Researcher: How can a nanobody grip a surface that mixes acidic side chains with exposed hydrophobic ones? The target is an HSF-type DNA-binding domain-containing protein from Neognathae.

Target sequence: MREVPALPRGPAAPAAPSPVPGFLAKLWALLEDPDSDDVICWSRNGENFCILDEQRFAKELLPKYFKHNNISSFIRQLNMYGFRKVIALENGIITAEKSSVIEFQHPFFKQGKAHLLENIKRKV

Starting nanobody: QVQLQESGGGLVQPGGSLRLSCAASGRTSSNYTASWFRQAPGKEREFVAVASWSGYITFYADSVQGRFTVSRDDAKNTVYLQMNSLKPEDTAVYYCAIRQYSGGGGSYHYWGQGTQVTVSS

Co-folded model of the target and the binder:
């Protein structure tokens, strides 16, 4: 009764519901929607995501994906899942530049790496 | 360069089923996200479904949850949308889109030309 697999096997078929919480799946879908890129998008290196236009995001995209238009509620959910707001830092110096862009980061929320999302846990 | 072509649309009675296909020509990687959108005349394009196979992530609009399923056949470079229990409000032109990721960050979007689905008695 010994088994020595040379390589990990992928799942044969997805038969169970996704283990990813609904909030994260909706956020992923939103970021992958090409119609959203001028309002919310991945950063250039795919490590973070950016809200480029807060008013359009709340008015146009939140209702379509989350059934509300309250950006404060959306940001609260980001915090509950451990996302951090990105503070611009250049050569060790904090940039005081005002920007309308809001940027968030989580170690397991990366463009092209959907397999990491199952590691994102909601804070208790 | 990737080109996408939808097919499988048509006229179907309420309660019927259709399977839409989105065939990709050109080189694709297995690491991509596929999405389906639809647009009825005079309405804005709306999200239907998204799938990323690397993490087995799927998400469906509430209006289609439980009735539509996204799948793929990588050997044929084709993504599918299985539509069951169709309703008159599902009448639209359906578009597929593929986001393919570059190795240096960023991504490319490709859109199909659309296929008409009409659900009517």
């Amino acid at each position: 009764m010994r088994e020595v697999p040379a390589l990990p096997r992928g799942p044969a078929a997805p038969a169970a519901p996704s283990p990813v919480p609904g909030f994260l799946a909706k956020l992923w879908a939103l970021l992958e929607d090409p119609d959203s890129d001028d309002v919310i998008c991945w950063s250039r290196n795919g490590e973070n995501f950016c809200i480029l236009d807060e008013q359009r995001f709340a008015k146009e995209l939140l209702p379509k994906y989350f059934k509300h238009n309250n950006i404060s509620s959306f940001i609260r959910q980001l915090n509950m899942y451990g996302f951090r707001k990105v503070i611009a830092l250049e050569n060790g110096i904090i940039t005081a530049e005002k920007s309308s862009v809001i940027e968030f980061q989580h170690p397991f929320f990366k463009q092209g790496k959907a397999h990491l999302l199952e590691n994102i846990k909601r804070k208790v | 360069q990737v080109q996408l072509q939808e097919s499988g649309g048509g006229l179907v009675q309420p309660g019927g089923s259709l399977r839409l296909s989105c065939a990709a020509s050109g080189r694709t990687s297995s690491n991509y996200t596929a999405s389906w959108f639809r647009q009825a005349p005079g309405k804005e394009r709306e999200f239907v479904a998204v799938a990323s196979w690397s993490g087995y992530i799927t998400f469906y609009a509430d209006s289609v949850q439980g009735r539509f399923t996204v799948s793929r056949d990588d050997a044929k470079n084709t993504v599918y949308l299985q539509m069951n229990s169709l309703k008159p409000e599902d009448t639209a032109v359906y578009y597929c889109a593929i986001r393919q990721y570059s190795g240096g960050g960023g991504s490319y979007h490709y859109w199909g030309q659309g296929t008409q689905v009409t659900v009517s008695s």

Modeller: It must cover the nonpolar patches while giving charged groups partners to replace water. Every structure and binding effect discussed here is computed, not measured. Numbering is sequential along each chain, without an antibody scheme, and each trial is compared with the parent, the best design so far.

Researcher: What does T33->N/F59->L do?

Modeller: It is expected to hurt, so the parent stays. Binder T33 in CDR1 rests against target E32, and F59 in CDR2 against target K26 and A29. The variant cannot be placed reliably, and neither mutation can be blamed alone.

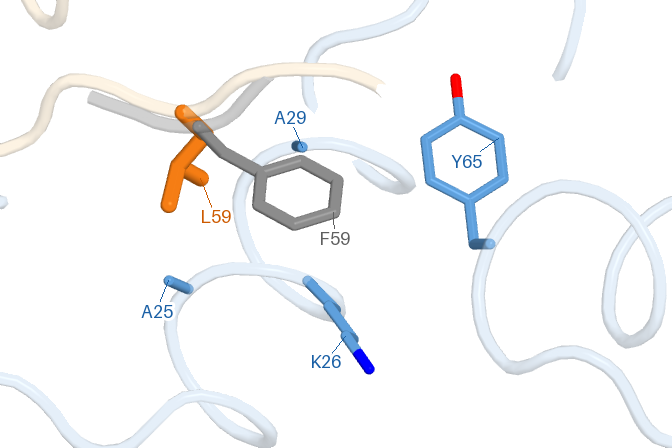
F59->L overlaid on the parent's pose near target K26 and A29, with the old side chain gray, the new orange and target residues blue. The close-ups each come from a single predicted structure, whose polar contacts are dashed; some don't hold up in repeat predictions, and the text doesn't count them.

Researcher: And W53->E, in CDR2?

Modeller: Predicted affinity is higher, making this the parent. Tryptophan has no stable contact, whereas glutamate meets target G112 and A114 and hydrogen-bonds to the backbone of K113 and A114. A carboxylate plausibly suits exposed backbone NH groups there.

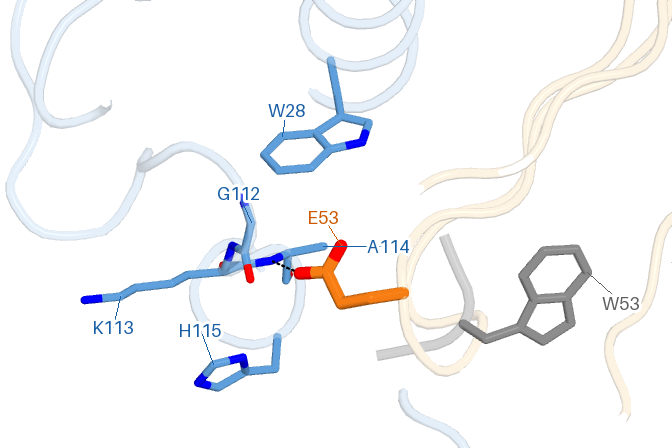
W53->E beside target G112, K113 and A114.

Researcher: What about R99->Y/G105->V, in CDR3?

Modeller: The pair is predicted to be severely damaging and is dropped. Binder R99 forms salt bridges with target E32 and D37, while binder G105 only grazes target R44. No dependable pose emerges; losing the positive charge is a likely but unisolated cause.

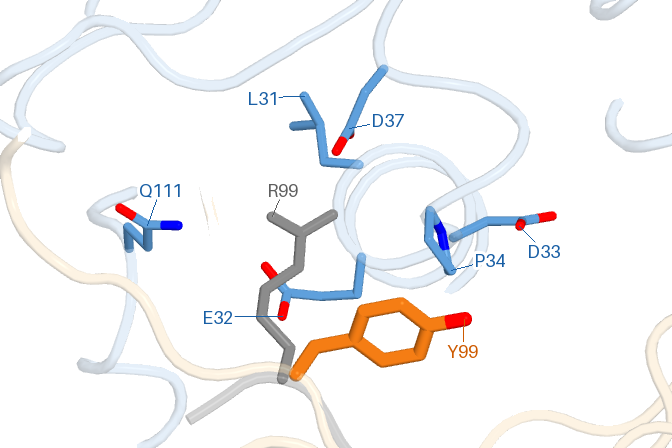
R99->Y overlaid on the parent's pose near target E32 and D37.

Researcher: How does I57->L/Y101->F fare?

Modeller: The modelled interface improves, and both mutations carry forward. Binder L57 keeps target A25 and W28, exchanging A114 and L117 for V20. Binder F101 stays against target Q111 but loses tyrosine's contacts with G112 and E32, including a hydrogen bond. Elsewhere, binder Y56 and G106 gain hydrogen bonds to target E118 and R44, respectively. Better nonpolar fit may contribute, but the credit cannot be divided.

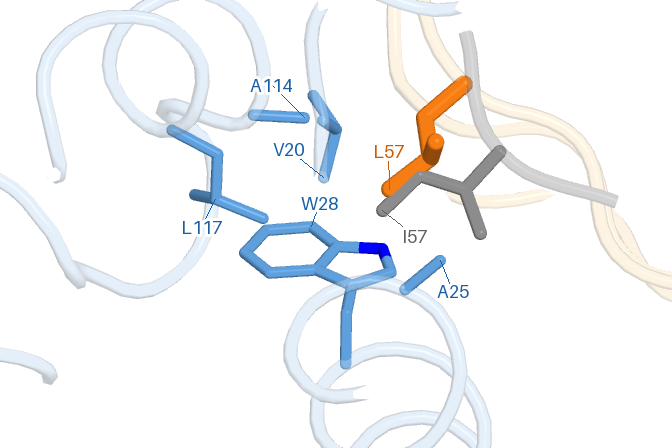
I57->L among target V20, A25 and W28.

Researcher: And T33->N/Y56->F?

Modeller: Predicted affinity is much lower, so the parent stands. In it, binder T33 hydrogen-bonds to target E32, and binder Y56 to target E118. Phenylalanine lacks the necessary hydroxyl, and the variant has no trustworthy pose. The recurrence of T33->N makes it suspect, without isolating it.

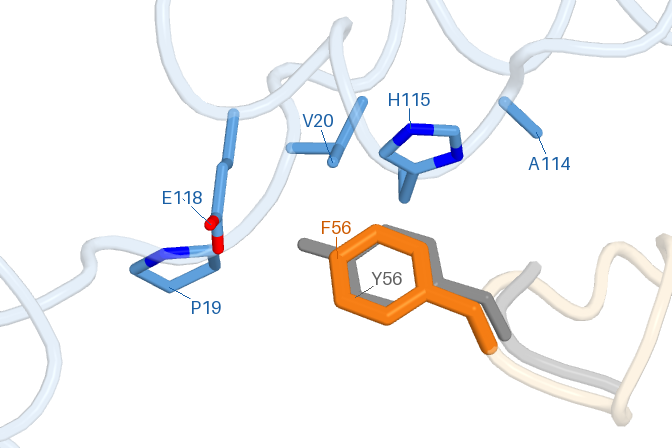
Y56->F near target A114, H115 and E118.

Researcher: What happens with T33->S?

Modeller: It is expected to help and is kept. Serine preserves both the packing and the hydrogen bond with target E32. Farther away, contacts rearrange, and binder E44 gains a salt bridge to target K64. Removing a methyl may let the nanobody settle differently, though the local contacts do not explain the gain.

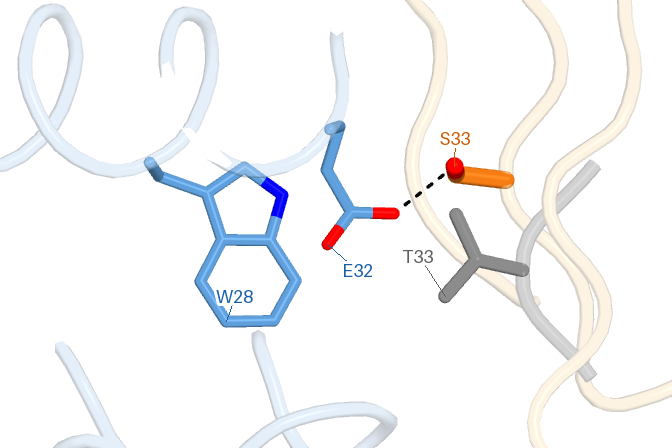
T33->S beside target W28 and E32.

Researcher: How about S33->F/R99->Y?

Modeller: The modelled interface deteriorates sharply, and neither is retained. The nanobody adopts a different pose, with its F33 against target S100, V101 and I102, and its Y99 against target I94 and V101. Two aromatics apparently cannot replace the hydroxyl and charge that engage target E32 and D37.

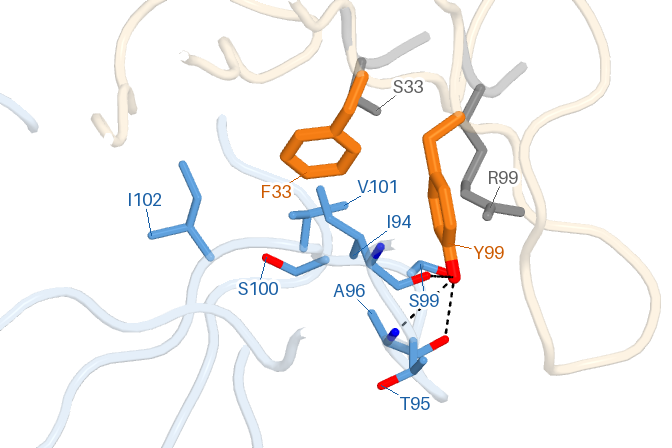
S33->F/R99->Y near target I94, V101 and I102, with the parent overlaid on the new pose.

Researcher: What does Y56->L/R99->T give?

Modeller: Lower predicted affinity, leaving the parent in place. Binder L56 loses tyrosine's contact with target H115. Binder T99 still hydrogen-bonds to the backbone of target E32, but cannot form the salt bridge to D37. Either loss could matter.

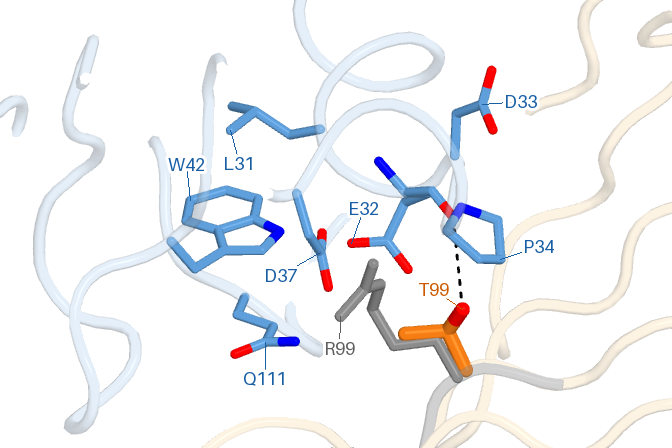
R99->T near target E32 and D37.

Researcher: And Y32->L/F59->V?

Modeller: This is predicted to be advantageous and becomes the parent. Binder position 32 has no lasting contact either way. Binder V59 keeps target A25 and A29 while releasing K26 and the first three target residues, and binder F47 gains target A29 and Y65. Compact valine may fit this helix better, though the trial does not separate the mutations.

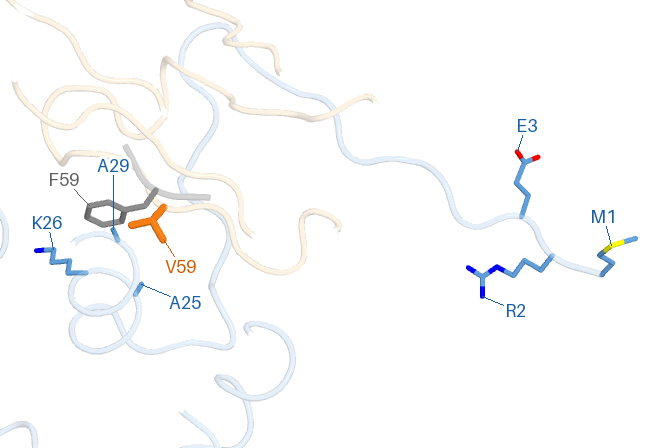
F59->V near target A25, K26 and A29.

Researcher: What about Y56->F/G105->L?

Modeller: It is predicted to be tolerated, without displacing the parent. Binder F56 touches target A114 and H115 just as tyrosine does, and binder L105, like glycine, merely brushes target R44. The hydroxyl at 56 seems dispensable here, adding to the suspicion of T33->N earlier.

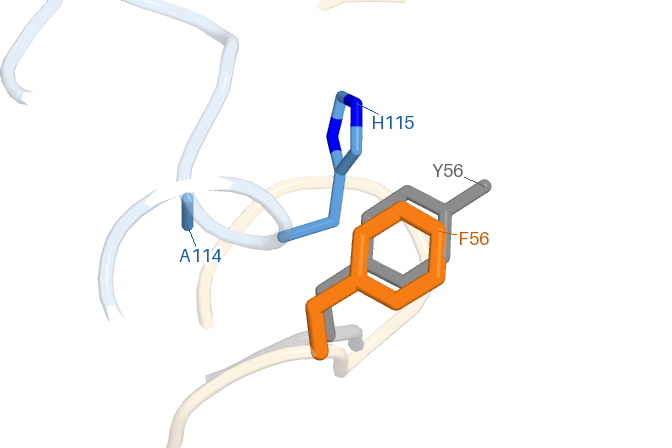
Y56->F beside target A114 and H115.

Researcher: How does L57->D/G105->V turn out?

Modeller: It is expected to hurt badly and is discarded. Binder L57 lies against target V20 and W28, where burying a carboxylate would probably be costly. However, the variant has no reliable pose, and valine at the peripheral position 105 could contribute.

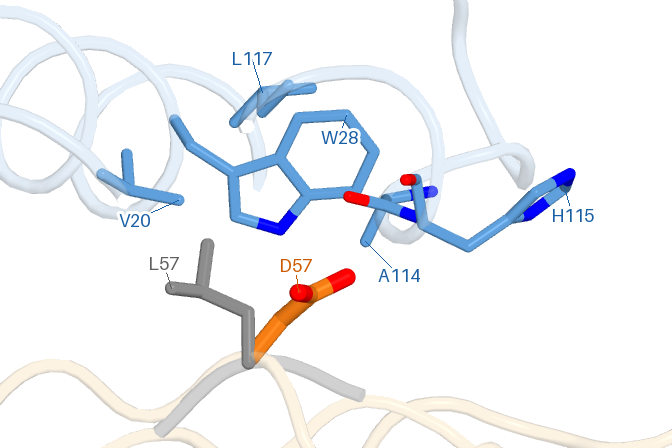
L57->D overlaid on the parent's pose near target V20 and W28.

Researcher: And S107->T, in CDR3?

Modeller: Predicted affinity is essentially unchanged, so serine stays. Both residues hydrogen-bond to target Q111, and the extra methyl appears to add nothing.

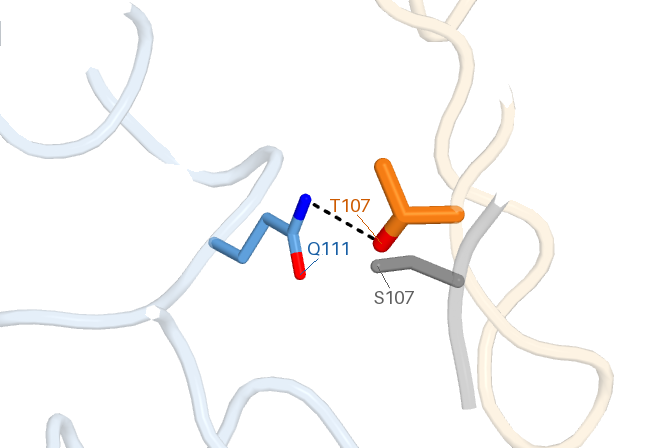
S107->T beside target Q111.

Researcher: What does V59->M do?

Modeller: It is predicted to be highly damaging, so valine remains. Methionine keeps target A29 but trades A25 for K26. A flexible chain may sit less well on this helix. Still, bulky phenylalanine is accommodated in earlier parents, and the contacts hardly explain so large an effect.

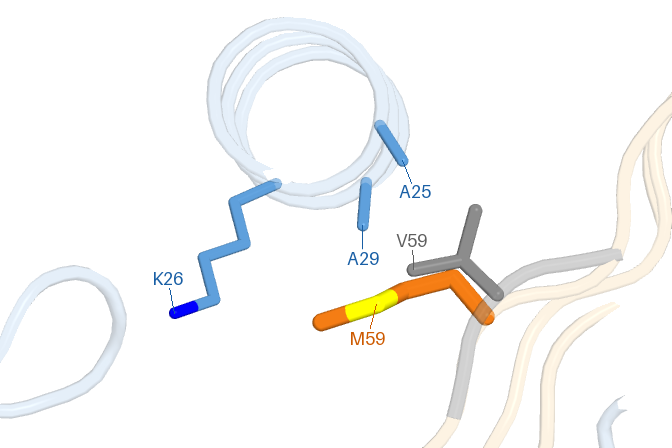
V59->M near target A25, K26 and A29.

Researcher: How about Y56->W?

Modeller: The modelled interface is about as good as before, and tyrosine stays. Tryptophan retains target A114 and H115 and adds P19, V20 and E118, so touching more residues need not raise predicted affinity.

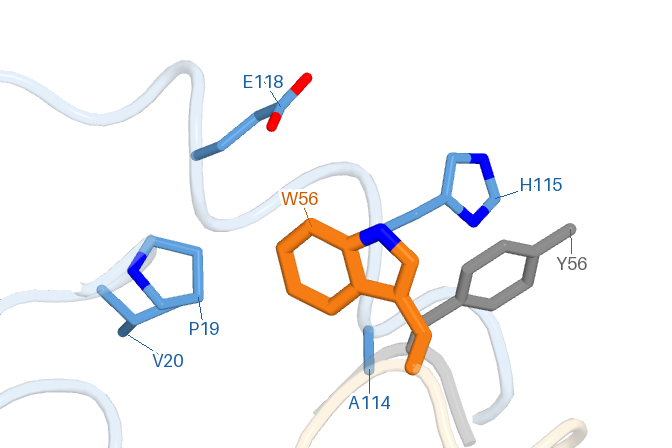
Y56->W among target P19, V20, A114, H115 and E118.

Researcher: And E53->Y?

Modeller: Predicted affinity is far lower, so glutamate is retained. Tyrosine loses the hydrogen bonds to the backbone of target K113 and A114 and finds no stable partner, and the pose shifts. Like the original tryptophan, it suggests that an aromatic ring cannot do the carboxylate's job.

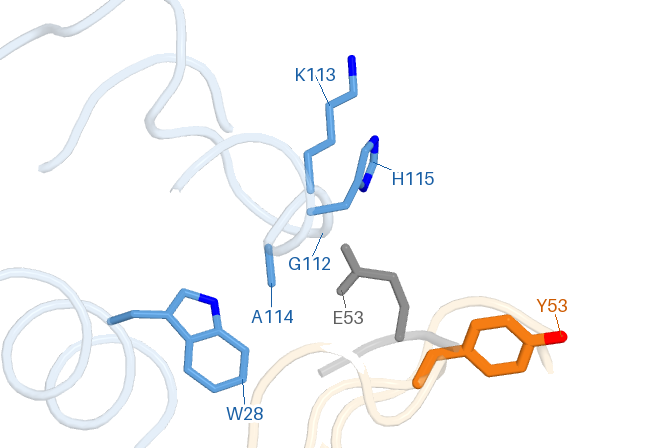
E53->Y near target G112, K113 and A114.

Researcher: Which design is best overall?

Modeller: The one carrying Y32->L/T33->S/W53->E/I57->L/F59->V/Y101->F. Its interface is modelled with confidence, and its predicted affinity is much higher than the starting nanobody's.

Final sequence: QVQLQESGGGLVQPGGSLRLSCAASGRTSSNLSASWFRQAPGKEREFVAVASESGYLTVYADSVQGRFTVSRDDAKNTVYLQMNSLKPEDTAVYYCAIRQFSGGGGSYHYWGQGTQVTVSS

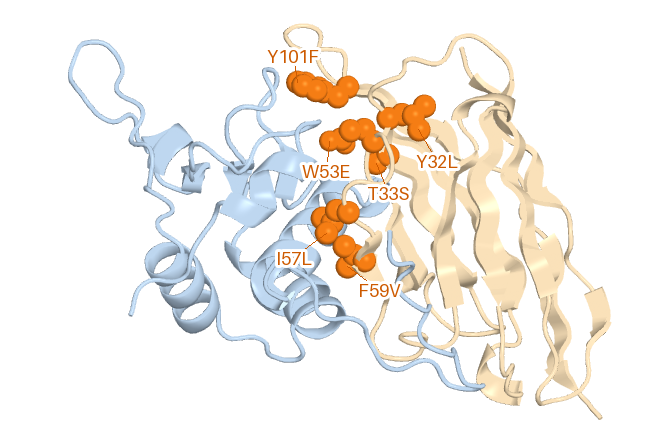
The final complex, with the target pale blue, the binder pale orange and the side chains that differ from the start as orange spheres.

Researcher: So what does this target want from a binder?

Modeller: The predictions favor three polar anchors: binder R99 for the target's acidic stretch from E32 to D37, a small hydroxyl at binder 33 for target E32, and glutamate at binder 53 for the backbone of target K113 and A114. They also favor aliphatic packing, with binder L57 on target V20 and W28, and binder V59 on target A25 and A29. The framework contributes aromatics around target P34 and salt bridges to target K26, D35 and K64, although no trial probes these.

There is latitude among aromatics at binder 56, and between serine and threonine at 107. The predictions disfavor aromatics at 53 and methionine at 59. On evidence from paired mutations only, they also argue against removing R99, putting aspartate at 57, or placing asparagine or phenylalanine at 33.